Side-chain edits in a minibinder against NusB

The target is the transcription antitermination factor NusB from Mycoplasmopsis.

Target sequence: MEAIKKHKSMRTQRVEIINEIYRTELLEEHFDYQQIIIDNIELTSLQISRLNEIQQRYEFIKKIYGKLINKDWTWDRISPLIRAILINAANEFWSVEPKIVINEAIEITKMFFGSPELDEIETIDNRLYRFVNALLQNFYKTLLHLEMSTK

Starting binder sequence: MSKLSKEDRDEVFEVLSMRMKRLAAAEVPSKRFQKILSLLEAIASYNEPTFLDQAEEIVREELKNPNLSDFDRKSYELMLKVIKVKRQ

Predicted starting complex, target first:
């Protein structure tokens, strides 16, 4: 046996999953769970489970975001990396404490796009974490509402 | 992005995914690295001709620098390739 199991933090596991969603969003492809796990033999069992969930929920998640956004933005105008962060986070609400989901998504967003505190000037990009925060709060409220409505 | 060959799409993703790889390794990327990859992503994502014209002008000006790193040069050259394909 030559497999070396890579020790991965939860942050690293999220970022790697986000990268696979990013491929789909950037390249305008379909999310292909089976090809992803074949191509990436170092994925943990948790990552594999999350990727399967994401494939099953992909269109549902995008439909909800589409409805939440349409007043001021369109989904397609959002950076594909932001879309990937949002899709991963939305899926995590089924399994992870919502405060953890939102905080991780915000921190990851700041790592890519910055924040006004670090950059000393406010820009469109370094405010994106606020957009991510607001949208995820509303996504979670929508999930709770839908859960209360099902029998 | 549908106008690009599979090889070219894979190359764009490979370059842009370096952001994720560096973050997973707990590396803070330089502002220059982030600006270059943000430009590549914008070129890949937007088809607006006026934007593509402005982006091409920026890229060609940057390529005049003979001291660009190999990564920066290859990234700018990839940007020109994507712009060319999108105009076809």
């Amino acid at each position: 046996m030559e497999a070396i199991k890579k020790h991965k933090s939860m942050r690293t596991q999220r970022v790697e999953i986000i990268n696979e969603i990013y491929r789909t969003e950037l390249l305008e492809e379909h999310f292909d769970y089976q090809q992803i796990i074949i191509d990436n033999i170092e994925l943990t069992s948790l990552q594999i489970s999350r990727l399967n969930e994401i494939q099953q929920r992909y269109e549902f998640i995008k439909k909800i975001y589409g409805k939440l956004i349409n007043k001021d933005w369109t989904w397609d105008r959002i950076s594909p990396l932001i879309r990937a962060i949002l899709i991963n986070a939305a899926n995590e609400f089924w399994s992870v404490e919502p405060k953890i989901v939102i905080n991780e998504a915000i921190e990851i967003t700041k790592m890519f796009f910055g924040s006004p505190e670090l950059d000393e000037i406010e820009t469109i990009d370094n405010r994106l974490y606020r957009f991510v925060n607001a949208l995820l709060q509303n996504f979670y409220k929508t999930l709770l509402h839908l859960e209360m409505s099902t029998k | 992005m549908s106008k690009l060959s599979k090889e070219d799409r894979d190359e764009v993703f490979e370059v842009l995914s370096m952001r994720m790889k560096r973050l997973a390794a707990a590396e803070v990327p330089s502002k220059r690295f982030q600006k270059i990859l943000s430009l590549l992503e914008a070129i890949a994502s937007y088809n607006e001709p006026t934007f593509l014209d402005q982006a091409e002008e920026i890229v060609r000006e940057e390529l005049k620098n003979p001291n660009l790193s190999d990564f920066d040069r290859k990234s700018y050259e990839l940007m020109l390739k994507v712009i060319k394909v999108k105009r076809q």

All structures and outcomes here are computed predictions, and none has been confirmed by experiment.

1. The first mutant changes the binder's S to G at position 2, S to E at position 17 and E to M at position 41. Its predicted binding outlook is strongly negative. E41, on helix 2, hydrogen-bonds to target Y22 and S79, and methionine cannot replace those bonds. That loss is a plausible cause, but the mutant cannot be placed reliably, and the starting design remains the incumbent.

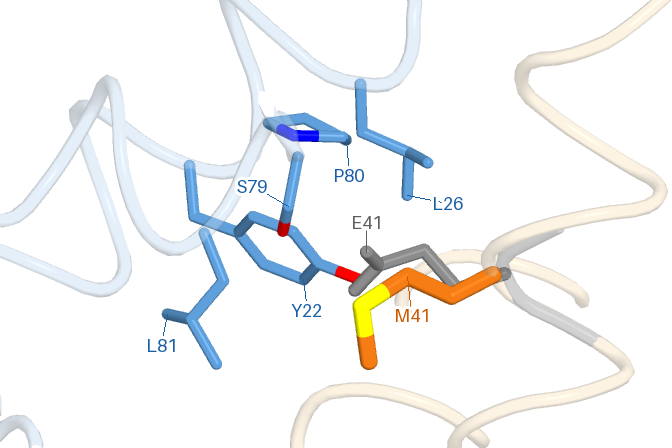
E to M at position 41, overlaid on the earlier pose, with the old side chain gray, the new one orange and target residues including Y22, S79 and P80 blue. In every panel, a dashed line is a polar contact in that particular model; only those that persist from model to model count as bonds in the text.

2. Once E to D at position 41, A to S at position 55 and V to T at position 59 are in the sequence, predicted affinity is far lower. Aspartate keeps both hydrogen bonds but no longer rests against target Y22 and P80, suggesting that glutamate's length matters. The other edits lie away from the target and might weaken helix 3.

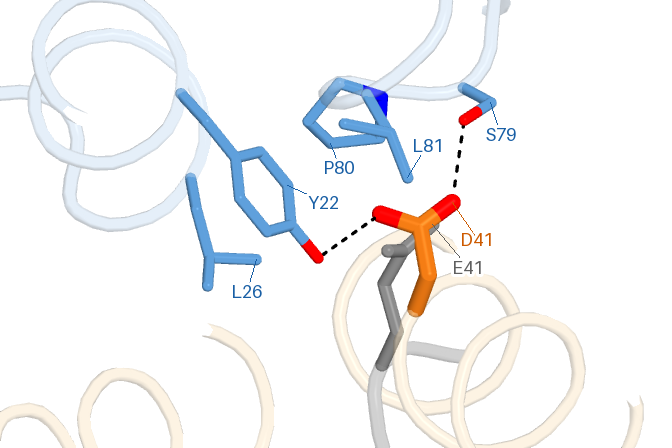
E to D at position 41, beside target Y22, S79 and P80.

3. The computed affinity of the mutant with M to F at position 1 and Q to W at position 34 comes out far behind the incumbent's. M1 lies against target L27, while Q34 grazes target M111 and F112. Large rings may not fit there, though no dependable pose emerges to show it.

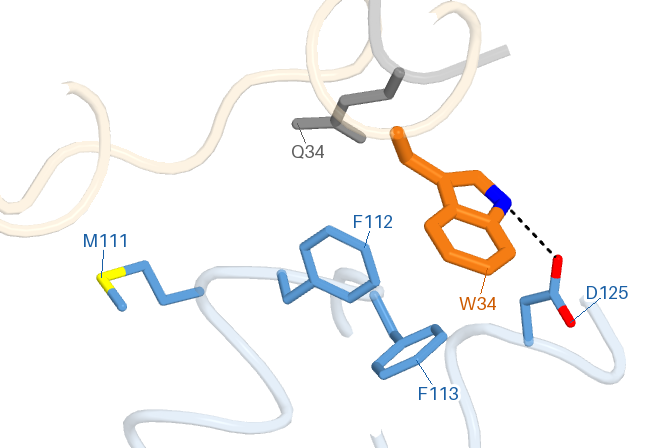
Q to W at position 34, near target M111, F112 and D125.

4. With F to S at position 13 and E to M at position 41, the binder is predicted to hold the target much more loosely. F13, on helix 1, nestles among target N19, Y22, R23 and L26, a surface that serine is too small to cover. The mutant has no clear placement, perhaps because two anchors go at once.

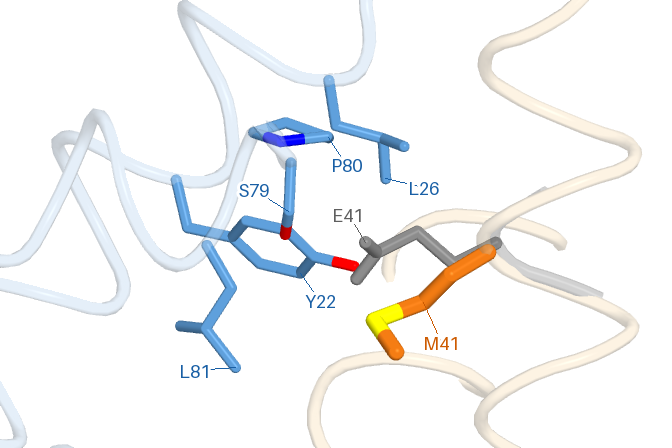
E to M at position 41, overlaid on the earlier pose near target Y22, S79 and P80.

5. The set of F to Y at position 13, K to R at position 31 and E to Q at position 41 greatly underperforms the incumbent in predicted binding. These conservative edits leave no trustworthy pose. An added hydroxyl at 13 or a lost charge at 41 may be poorly tolerated, but neither is tested alone.

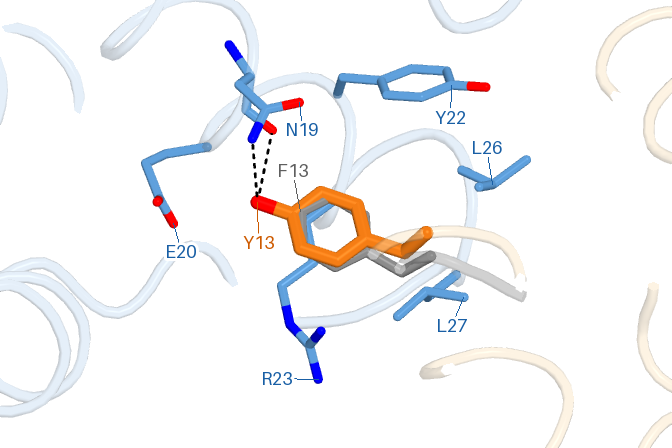
F to Y at position 13, among target N19, Y22, R23 and L26.

6. For S to T at position 45, Q to E at position 54 and V to A at position 85, the modelled binding outlook is positive. S45 only brushes target P80, whereas threonine, with its extra methyl group, settles against the ring. Binder Y46 also gains packing and a backbone hydrogen bond at target R77. Positions 54 and 85 make no lasting contact, so T45 is the likeliest contributor. All three edits carry forward in the new incumbent.

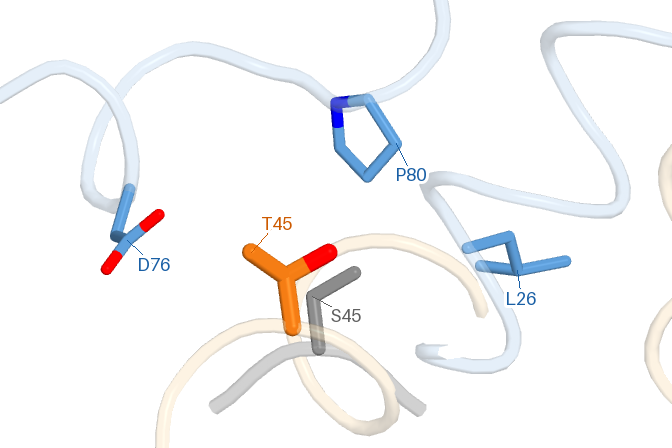
S to T at position 45, near target L26, D76 and P80.

7. Once the binder has F to I at position 13, S to Y at position 17 and A to Q at position 44, expected affinity falls sharply. Isoleucine probably cannot reproduce the ring's broad contact with the target helix, and tyrosine may crowd target N19. Both ideas are tentative because the mutant's position is uncertain.

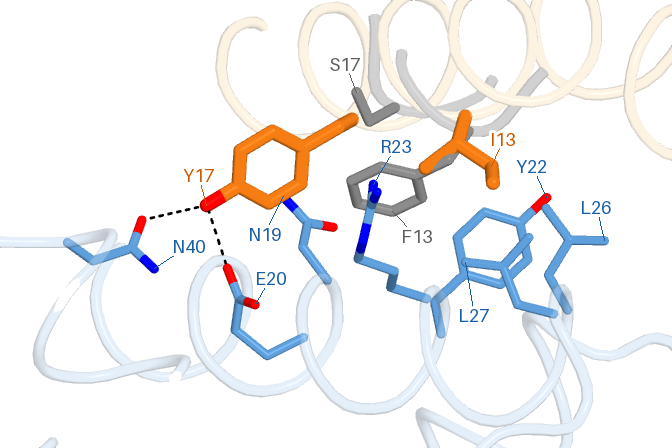
F to I at position 13 and S to Y at position 17, near target N19, Y22 and R23.

8. Predicted affinity for L to F at position 16, R to L at position 19 and A to L at position 44 comes out behind the incumbent's. The binder shifts, and F16 keeps target Y22 but loses L26, which binder L44 now meets. Binder L19 retains neither arginine's hydrogen bond to target Y22 nor its contact with F112. Added hydrophobic bulk does not appear to improve the fit.

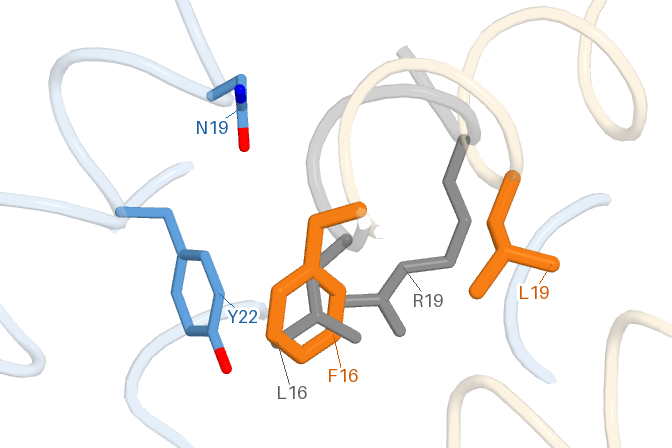
L to F at position 16 and R to L at position 19, near target N19 and Y22, with the old binder overlaid on the new pose.

9. With S to N at position 17, R to I at position 19 and T to W at position 45, modelled binding is much looser. No reliable pose results. Tryptophan may be too large for threonine's place beside target P80, and isoleucine, branched near the backbone, may suit helix 1 poorly.

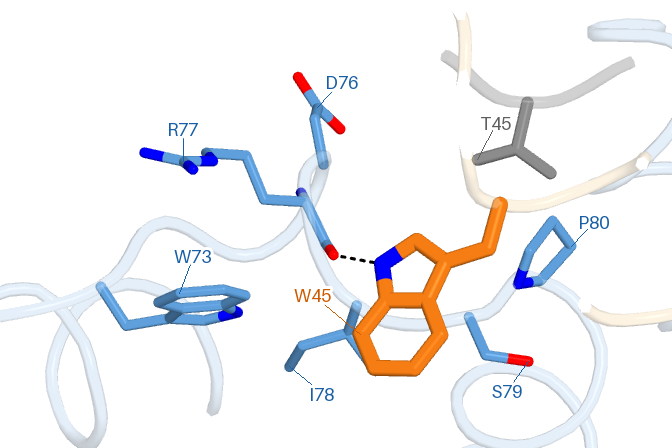
T to W at position 45, near target R77, S79 and P80.

10. The pair R to Q at position 32 and F to A at position 33 underperforms the incumbent in computed binding. Neither position holds the target before or after. Elsewhere, binder R9 gains a salt bridge to target E29 and binder Y46 loses its packing against target R77, but these changes do not clearly explain the decline.

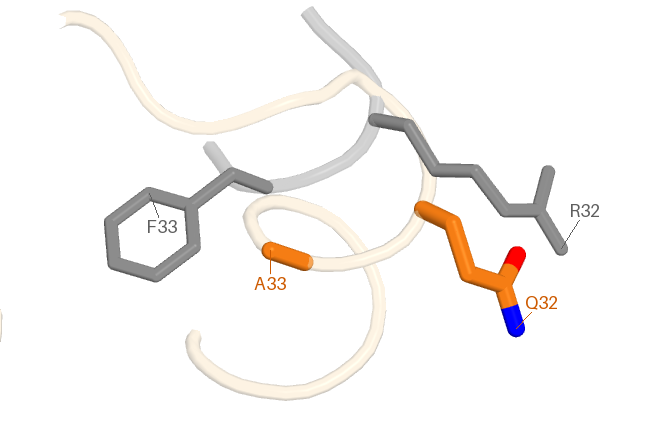
R to Q at position 32 and F to A at position 33, with no target residue close enough to draw.

11. For S to E at position 17 and L to K at position 23, the predicted binding outlook is strongly negative. L23 covers a hydrophobic patch of target V15, M111 and F112, of which lysine keeps only F112. A charge on this patch is probably costly, and a new hydrogen bond from E17 to target N19 does not rescue the mutant.

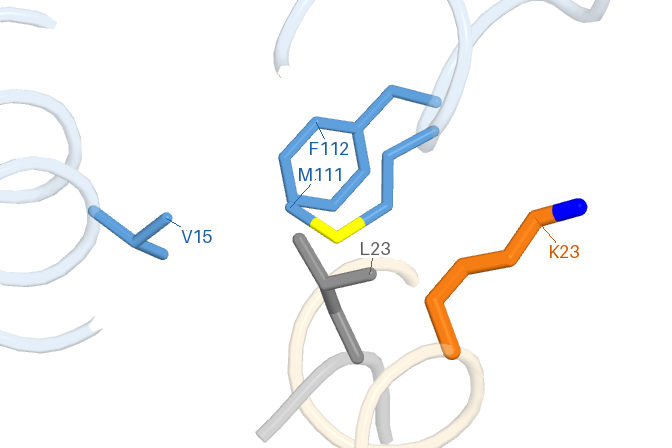
L to K at position 23, beside target V15, M111 and F112.

12. Once S to T at position 17 and R to F at position 19 are present, computed affinity is far lower. T17 hydrogen-bonds to target N19, but binder F19 gives up arginine's contacts with target Y22 and F112. The binder also moves, losing the packing of Y46 against target R77, so the cost may lie in the wider rearrangement.

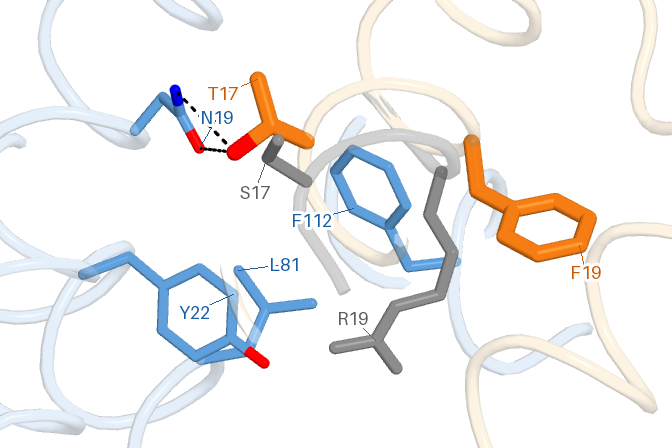
R to F at position 19 and S to T at position 17, near target N19, Y22 and F112.

13. The expected affinity of the mutant with Y to K at position 46 and N to D at position 47 comes out ahead of the incumbent's. Tyrosine's contacts with target R77 disappear, and neither new loop residue engages the target. However, binder A24 now meets target V15, and binder K31 forms a salt bridge with target D119. The benefit may be indirect, and it comes despite binder D10 approaching the like-charged target E29. Both edits are kept.

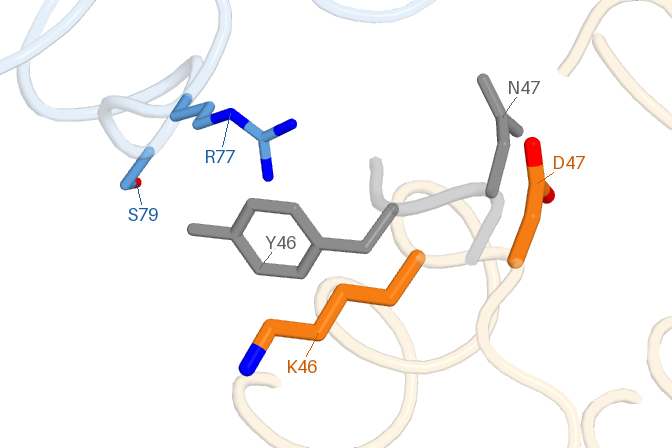
Y to K at position 46 and N to D at position 47, near target R77 and S79.

14. The pair R to Y at position 19 and F to A at position 33 outperforms the incumbent in predicted binding, and both edits carry forward. Neither new residue keeps a stable target contact, so arginine's interactions are dispensable here. Binder S17 gains a hydrogen bond to target N19, binder Q34 gains one to the backbone of target K110, and binder D10 loses its salt bridge to target R23. A resettling of the helices may explain the gain. Since A33 also appears in the unsuccessful tenth mutant, Y19 or the combination may be responsible.

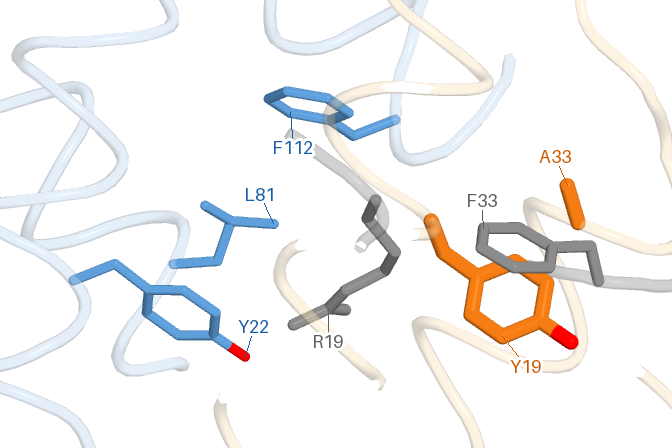
R to Y at position 19 and F to A at position 33, with target Y22, L81 and F112.

15. For F to L at position 13, M to R at position 20 and K to Y at position 31, the modelled binding outlook is strongly negative. Arginine keeps methionine's neighbours and hydrogen-bonds to target N19, but brings a charge beside hydrophobic target L81 and F112, probably at a cost. Binder L13 also loses target L26, and Y31 trades the salt bridge with target D119 for a backbone hydrogen bond to L118.

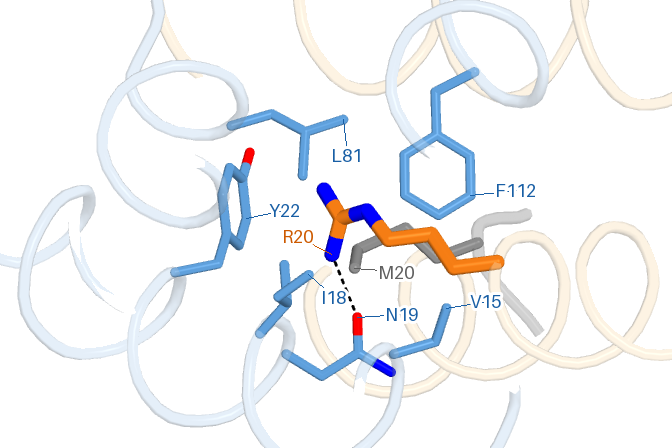
M to R at position 20, among target N19, Y22, L81 and F112.

16. Once L to K at position 16 and L to F at position 37 are introduced, predicted affinity drops steeply. Lysine hydrogen-bonds to target Y22 but abandons L26, while phenylalanine keeps target L81 and exchanges F112 for Y22. Binder E41 stops packing against that tyrosine, suggesting that the edits disturb a close fit around it.

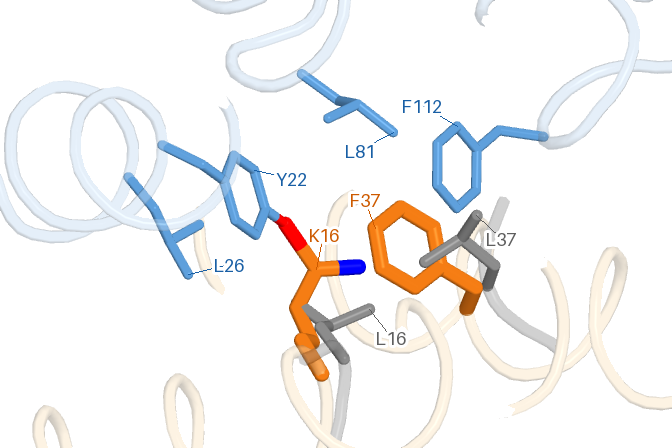
L to K at position 16 and L to F at position 37, near target Y22, L26, L81 and F112.

17. Computed affinity for F to L at position 13 and L to I at position 16 comes out behind the incumbent's. Both original residues touch target Y22 and L26, whereas L13 loses Y22 and I16 loses L26. Shape therefore seems to matter even when hydrophobic character is preserved.

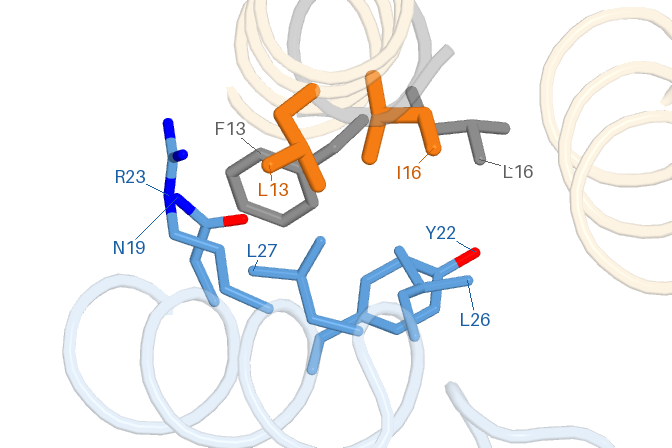
F to L at position 13 and L to I at position 16, beside target Y22, R23 and L26.

The best design overall is the fourteenth mutant, predicted to bind far better than the start. It carries Y19, A33, T45, K46, D47, E54 and A85.

Final sequence: MSKLSKEDRDEVFEVLSMYMKRLAAAEVPSKRAQKILSLLEAIATKDEPTFLDEAEEIVREELKNPNLSDFDRKSYELMLKVIKAKRQ

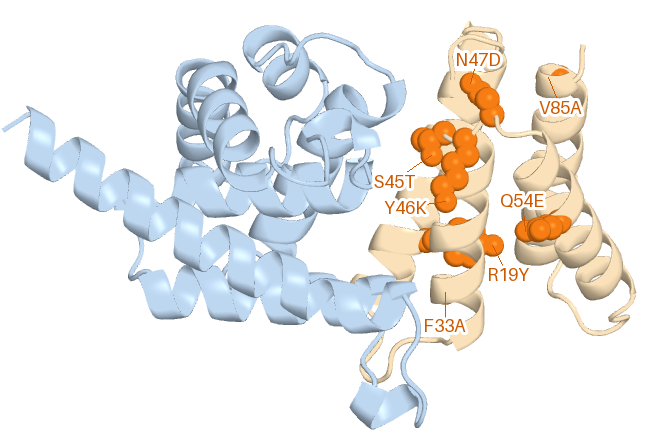
The final complex, with the target pale blue, the binder pale orange and side chains that differ from the start as orange spheres.

The predictions favor a hydrophobic binder face, with F13 and L16 against target Y22 and L26, M20 and L37 against target L81 and F112, and L23 against target F112. They also favor glutamate at 41, long enough to pack while hydrogen-bonding to target Y22 and S79, and a compact threonine at 45 beside target P80. Around this core, binder S17, K31, Q34 and S38 supply polar links to target N19, D119, the K110 and M111 backbone, and D125, respectively.

Because edits always come in groups, each preference is an inference. On that footing, the predictions argue against charges at binder positions 16, 20 and 23, against even conservative replacement of F13 or E41, and against giving up hydrophobic fit for an extra hydrogen bond.